The target was a DUF6074 family protein from Agrobacterium, possibly a single domain of it, and the binder was a 113-residue nanobody.

Target sequence: MNSPPSECEIIVFPPSRQIGKARRLAELMIPLQIKEERKRAASYYSRQRDRFDIQMIAAGYSLERRKAELGLFEETLAIEMGRFVVKLAKQKKAEKAKQDERERVQE

Starting design: EVQLVESGGGVVQPGGSLRLSCVASRIDFSSAHMAWYRQTPGNQRDWLATILPGGSTGYADSVKGRFTVSRDNAKNTVYLQMNSLRPEDTALYYCRDLESDYWGQGTLVTVSS

Folding the sequences together gives this model.
């Protein structure tokens, strides 16, 4: 048998349980969207969705199950995108405070 | 550049309901990720709810089951339906395009007997 590697990389966790993947996707998408690179952000999302769908088809998921899993993943993505905006605001405030302190010390 | 106008705030009794509206301009609204936040004096803005372009939603635990976010792409409008309001929901409410660094003036909700 000289086929490519088996589907041993088939989903260990269904997409609905992959909170870390949703978080990383939000962290990729939000900065690109702020930079007005919305096509690139959309591309990251669509490639992830397609990878999940391919993996679920290979795992034998029905169409209805795949839709349910993607919907739950999108709910998690919505949560992580909203939270990441707050995280970015905290980081920018902290970076500004450090820069202001350095400027004060250098005077 | 981005303009977001929140409205619908007011004074309500505990247990009451309000519907907030946010009209967006100068964005591609149908592809926008829209969200609601709130802020009390001296505190950071708290995330409440997000709605994706395709209509999928996510909620903070503190409002899940009481608040519902929705959108009308034809009107460039996002809504927040707030039910079972509590005194701790008193805040200035903001909508946001998650793809921008813009914060509007918000709309004030006061829950008081």
């Amino acid at each position: 048998m000289n086929s490519p590697p088996s589907e041993c990389e088939i989903i260990v966790f269904p997409p609905s349980r992959q909170i870390g993947k949703a978080r990383r996707l939000a962290e990729l998408m939000i900065p690109l969207q702020i930079k007005e690179e919305r096509k690139r952000a959309a591309s990251y999302y669509s490639r992830q969705r397609d990878r999940f769908d391919i993996q679920m088809i290979a795992a034998g998921y029905s169409l209805e199950r795949r839709k349910a899993e993607l919907g739950l993943f999108e709910e998690t993505l919505a949560i992580e995108m909203g939270r990441f905006v707050v995280k970015l605001a905290k980081q920018k405030k902290a970076e500004k405070a450090k820069q202001d302190e350095r400027e004060r010390v250098q005077e | 550049e981005v303009q977001l106008v929140e409205s619908g705030g007011g004074v309500v009794q505990p247990g009451g309901s309000l519907r907030l509206s946010c009209v967006a301009s100068r964005i591609d609204f149908s592809s926008a990720h829209m969200a609601w936040y709130r802020q009390t004096p001296g505190n950071q803005r708290d995330w409440l709810a997000t709605i994706l372009p395709g209509g999928s939603t996510g909620y903070a635990d503190s409002v899940k089951g009481r608040f519902t976010v929705s959108r009308d792409n034809a009107k460039n409008t996002v809504y927040l339906q707030m039910n079972s309001l509590r005194p701790e929901d008193t805040a200035l409410y903001y909508c946001r395009d998650l793809e921008s660094d813009y914060w509007g003036q918000g709309t004030l909700v006061t829950v008081s007997s």

Residues are numbered sequentially along each chain, not by an antibody scheme. All structures and binding outcomes were computed, and none came from measurement.

The starting design lay along a target helix. From its CDR2, T50 hydrogen-bonded to the backbone of target A78, S56 hydrogen-bonded to E74, and L52 touched both. Framework residues Y37 and W47 covered target I79, G82, R83, V85 and V86. In CDR1, H33 met target Q33 and M81. In CDR3, L98 rested against target M81 and V85, D97 and E99 formed salt bridges with R38, and D101 paired with K92. Each variant was built on and compared with the reference, the best design up to that point.

## Variant 1: T50M

T50M was predicted to be strongly deleterious. The binder's threonine had sat against target A78 and bonded to its backbone, whereas methionine yielded no reliable pose. A longer side chain without a hydroxyl probably suited this close approach poorly.

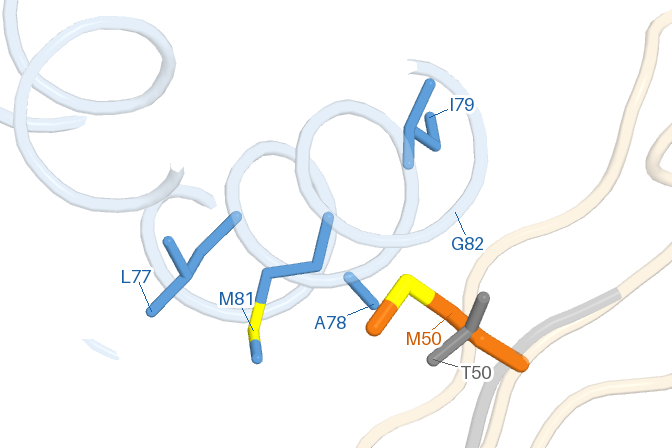
T50M laid onto the earlier pose near target A78, M81 and G82, with the old side chain gray, the new one orange and target residues blue. In every panel, a dashed line is a polar contact in that particular model; only those that persist from model to model count as bonds in the text.

## Variant 2: D28T

D28T was predicted to boost binding and became part of the reference. In CDR1, the aspartate had only grazed target R38, and the threonine made no persistent contact with the target. The contacts did not explain the gain.

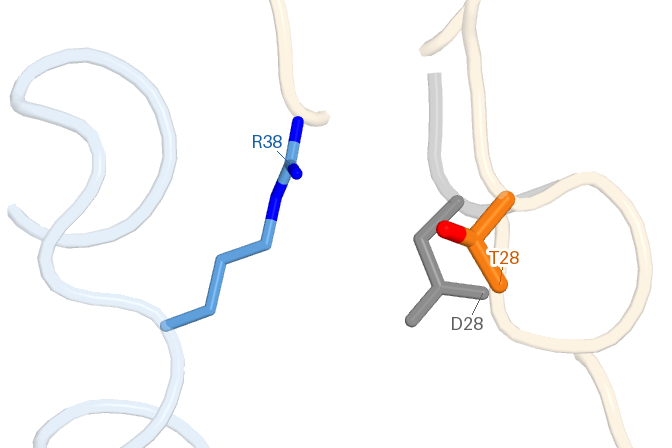
D28T beside target R38.

## Variant 3: S56Y

With S56Y, predicted binding was much weaker. The tyrosine lay against target G71 and E74 but lacked the serine's hydrogen bond to E74. Its hydroxyl presumably sat too far from the binder backbone to serve the same purpose.

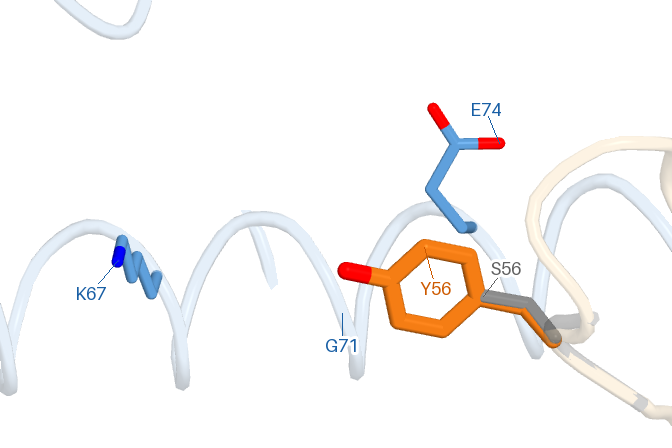
S56Y with target K67, G71 and E74.

## Variant 4: T50I

T50I ranked far worse, and no dependable pose emerged. Isoleucine is branched like threonine, but it is larger and cannot donate a side-chain hydrogen bond to the backbone of target A78. Similar shape was apparently not enough.

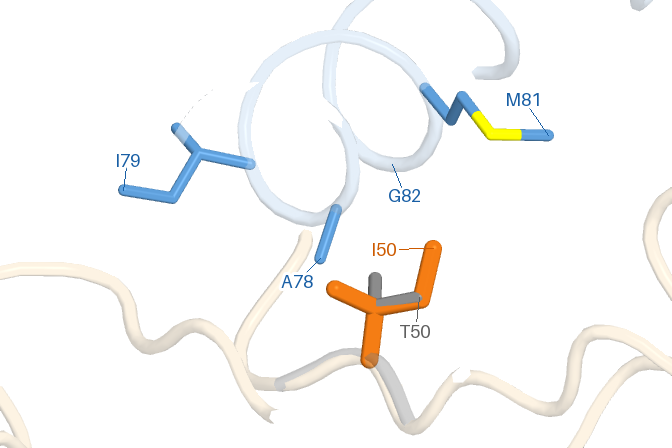
T50I laid onto the earlier pose near target A78, I79, M81 and G82.

## Variant 5: L98S

L98S was predicted to diminish binding. The CDR3 leucine had covered target M81 and V85. The variant adopted a different pose, in which the serine touched target I57 and made a backbone hydrogen bond to R66. A small polar residue probably could not hold the original hydrophobic patch.

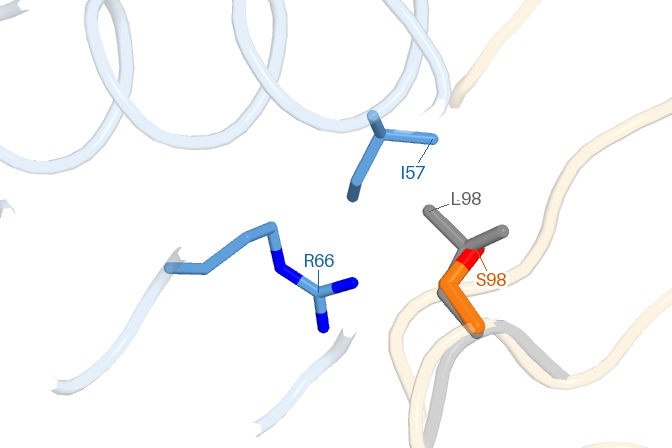
L98S near target I57 and R66, with the old binder laid onto the new pose.

## Variant 6: T57I

The predicted effect of T57I was neutral, so the reference was unchanged. Both residues at this CDR2 position only brushed target E75 and A78, leaving little for extra hydrophobicity to act on. Binder L98 lost its contact with target V85 without evident cost.

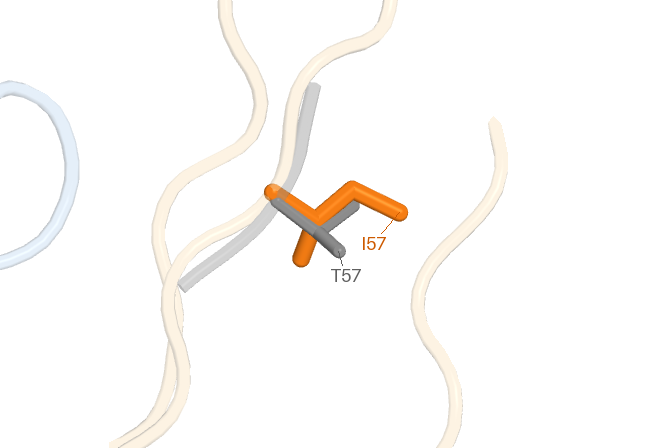
T57I, with no target residue close enough to be drawn.

## Variant 7: S56G

S56G was predicted to weaken binding sharply, and the complex could not be modelled with confidence. Glycine removed the side chain that had touched and hydrogen-bonded to target E74, and may also have loosened CDR2.

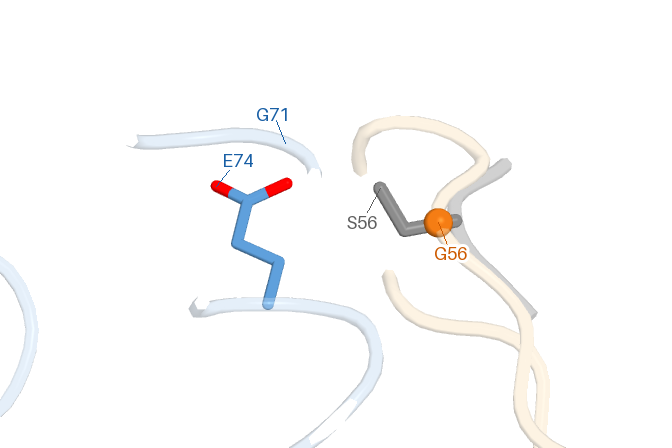
S56G with target G71 and E74.

## Variant 8: G58I

G58I had a large negative predicted effect and gave no trustworthy pose. The binder's glycine had lightly touched target E75, A78 and I79. There was probably too little room against this helix for a bulky, branched side chain.

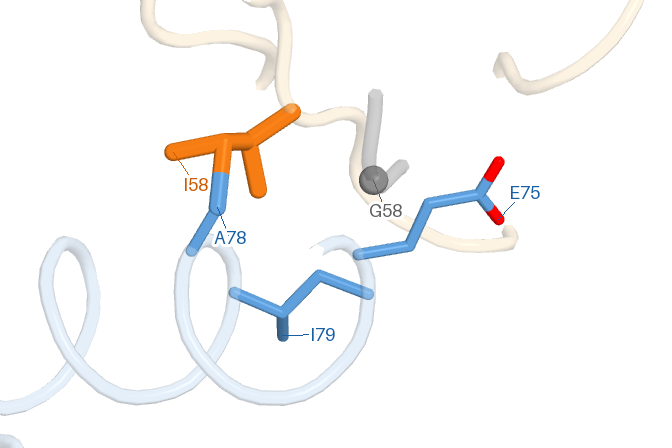
G58I with target E75, A78 and I79.

## Variant 9: H33F

H33F was predicted to be beneficial and was carried forward. In the reference, the histidine's only steady partner was target M81. Phenylalanine kept that contact and also reached M29 and Y45, although binder L98 lost touch with V85. The nonpolar ring probably matched these methionine and aromatic side chains better.

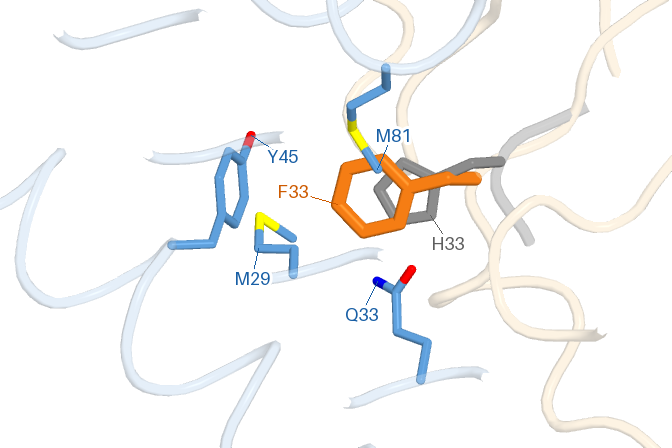
H33F among target M29, Q33, Y45 and M81.

## Variant 10: S56P

Predicted binding was weaker with S56P. Proline still touched target E74 but could not hydrogen-bond to it. Tyrosine, glycine and proline had all forfeited that bond, suggesting that contact alone could not replace the serine hydroxyl.

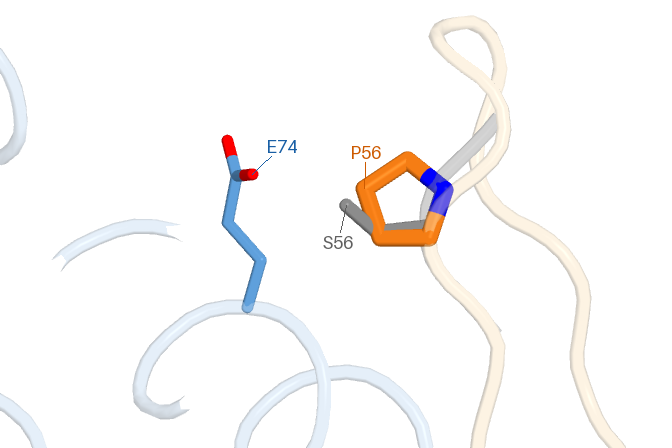
S56P beside target E74.

## Variant 11: D101W

D101W ranked worse. The tryptophan retained the CDR3 aspartate's contact with target I34 but gave up its salt bridge to K92, and binder W103 lost contact with V85. The large ring found no new partner to offset these losses and may have disturbed nearby packing.

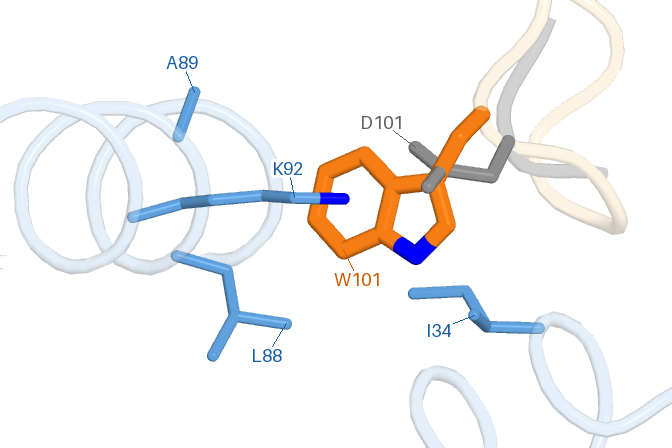
D101W with target I34, L88, A89 and K92.

## Variant 12: S31G+E99L+D101G

S31G+E99L+D101G had a positive predicted effect, and this variant became the reference. Binder position 31 made no lasting target contact before or after. E99 had hydrogen-bonded to target Q33 and paired with R38, whereas L99 nestled against M29, R38 and A41. G101 relinquished the contacts with target I34 and K92. Elsewhere, binder W47, L52 and S100 gained contacts with target R83, L77 and R38, respectively.

Hydrophobic packing by L99 may have outweighed the lost salt bridges, but no mutation could be credited individually. The K92 bridge was dispensable in this combination, so its loss need not have been the whole problem with D101W.

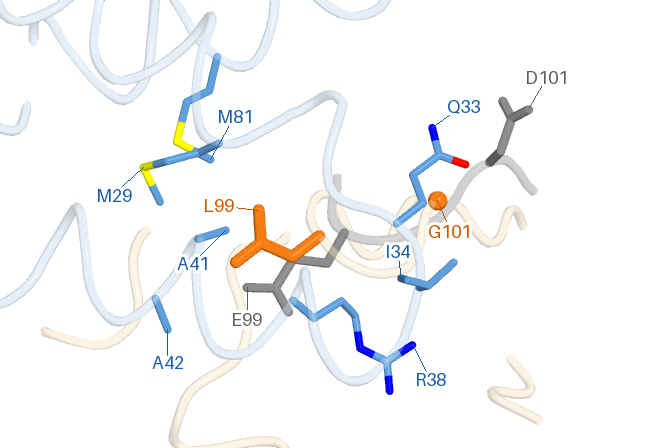
E99L and D101G with target M29, Q33, I34, R38, A41, A42 and M81.

## Variant 13: T50W

T50W was predicted to diminish binding greatly and produced no credible pose. Like methionine and isoleucine, tryptophan added bulk and removed the hydroxyl that had bonded to the backbone of target A78. These variants could not distinguish crowding from loss of the bond.

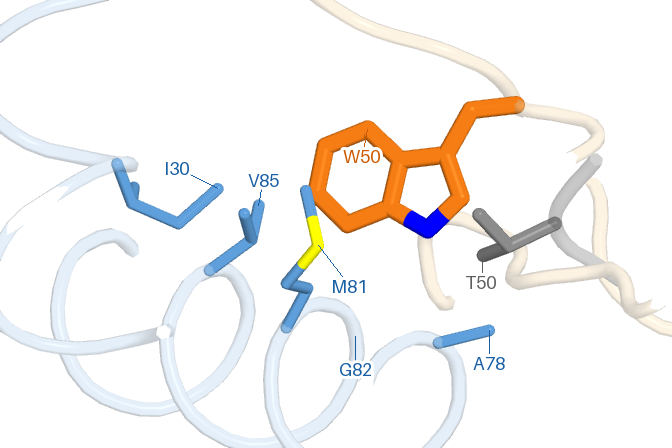
T50W with target I30, A78, M81, G82 and V85.

## Variant 14: F33P

F33P ranked much worse, with no reliable placement of the binder. Proline lacked the reach of the ring that had spanned target M29, Y45 and M81, and it may also have distorted the binder backbone.

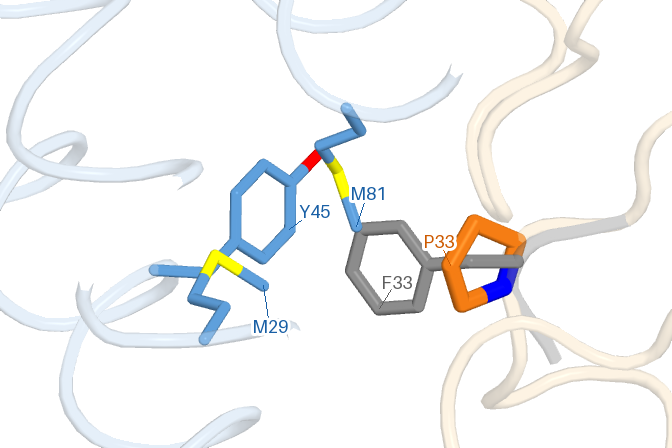
F33P laid onto the earlier pose near target M29, Y45 and M81.

## Variant 15: L98M

L98M gave stronger predicted binding and was retained. The leucine had by then touched only target M81, while methionine reached I30, M81 and V85. Binder S100 gained a backbone-to-backbone hydrogen bond with target K35, and Y102 met I34, although the contacts with R83 and L77 lapsed. The longer, flexible side chain probably filled the hydrophobic patch more completely, consistent with the poorer result for serine.

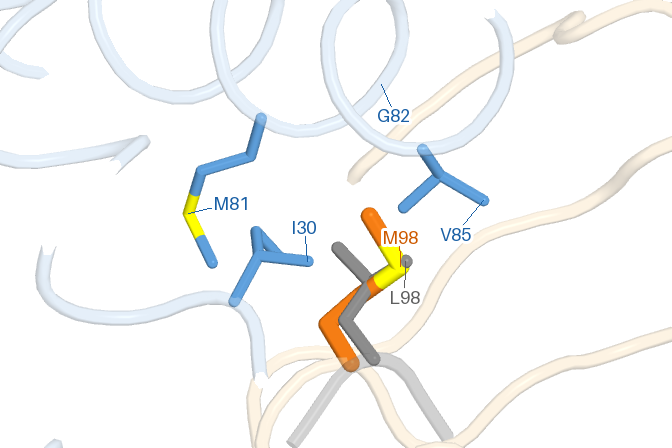
L98M with target I30, M81, G82 and V85.

## Variant 16: F33N

The predicted effect of F33N was strongly negative, and the pose was uncertain. Asparagine is smaller and more polar than the phenylalanine that had engaged target M29, Y45 and M81. Together with histidine and proline, it pointed to a preference for a large nonpolar ring.

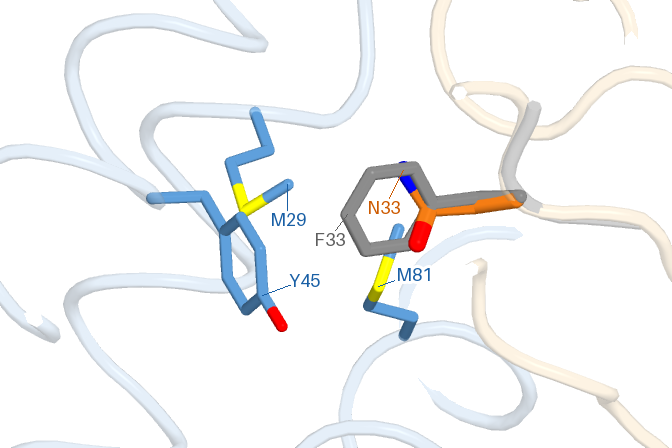
F33N laid onto the earlier pose near target M29, Y45 and M81.

## Final design

The best design carried D28T+S31G+H33F+L98M+E99L+D101G. Its predicted binding was far stronger than that of the start, and its interface was modelled with confidence.

Final sequence: EVQLVESGGGVVQPGGSLRLSCVASRITFSGAFMAWYRQTPGNQRDWLATILPGGSTGYADSVKGRFTVSRDNAKNTVYLQMNSLRPEDTALYYCRDMLSGYWGQGTLVTVSS

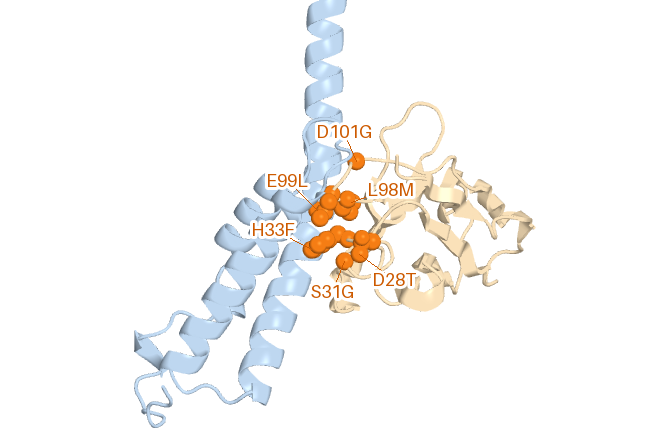
The final complex, with the target pale blue, the binder pale orange and side chains that differ from the start as orange spheres.

## What the predictions favored

The predictions favored hydrophobic side chains over the target surface formed by M29, I30, A41, A42, Y45, M81 and V85. Phenylalanine suited binder position 33 and methionine position 98. Leucine fitted at 99, though it was tested only alongside glycines at 31 and 101. Threonine was preferred to aspartate at 28 for no evident structural reason.

Against the target helix, the predictions favored small residues in CDR2: T50 bonding to the backbone of A78, S56 bonding to E74, and glycine at 58. Binder Y37 and W47 continued along that helix, and D97 kept its salt bridge with target R38, but none of these was varied.

The changes to avoid were larger hydrophobic residues at binder positions 50 and 58, loss of the serine at 56, proline or asparagine at 33, serine at 98 and tryptophan at 101.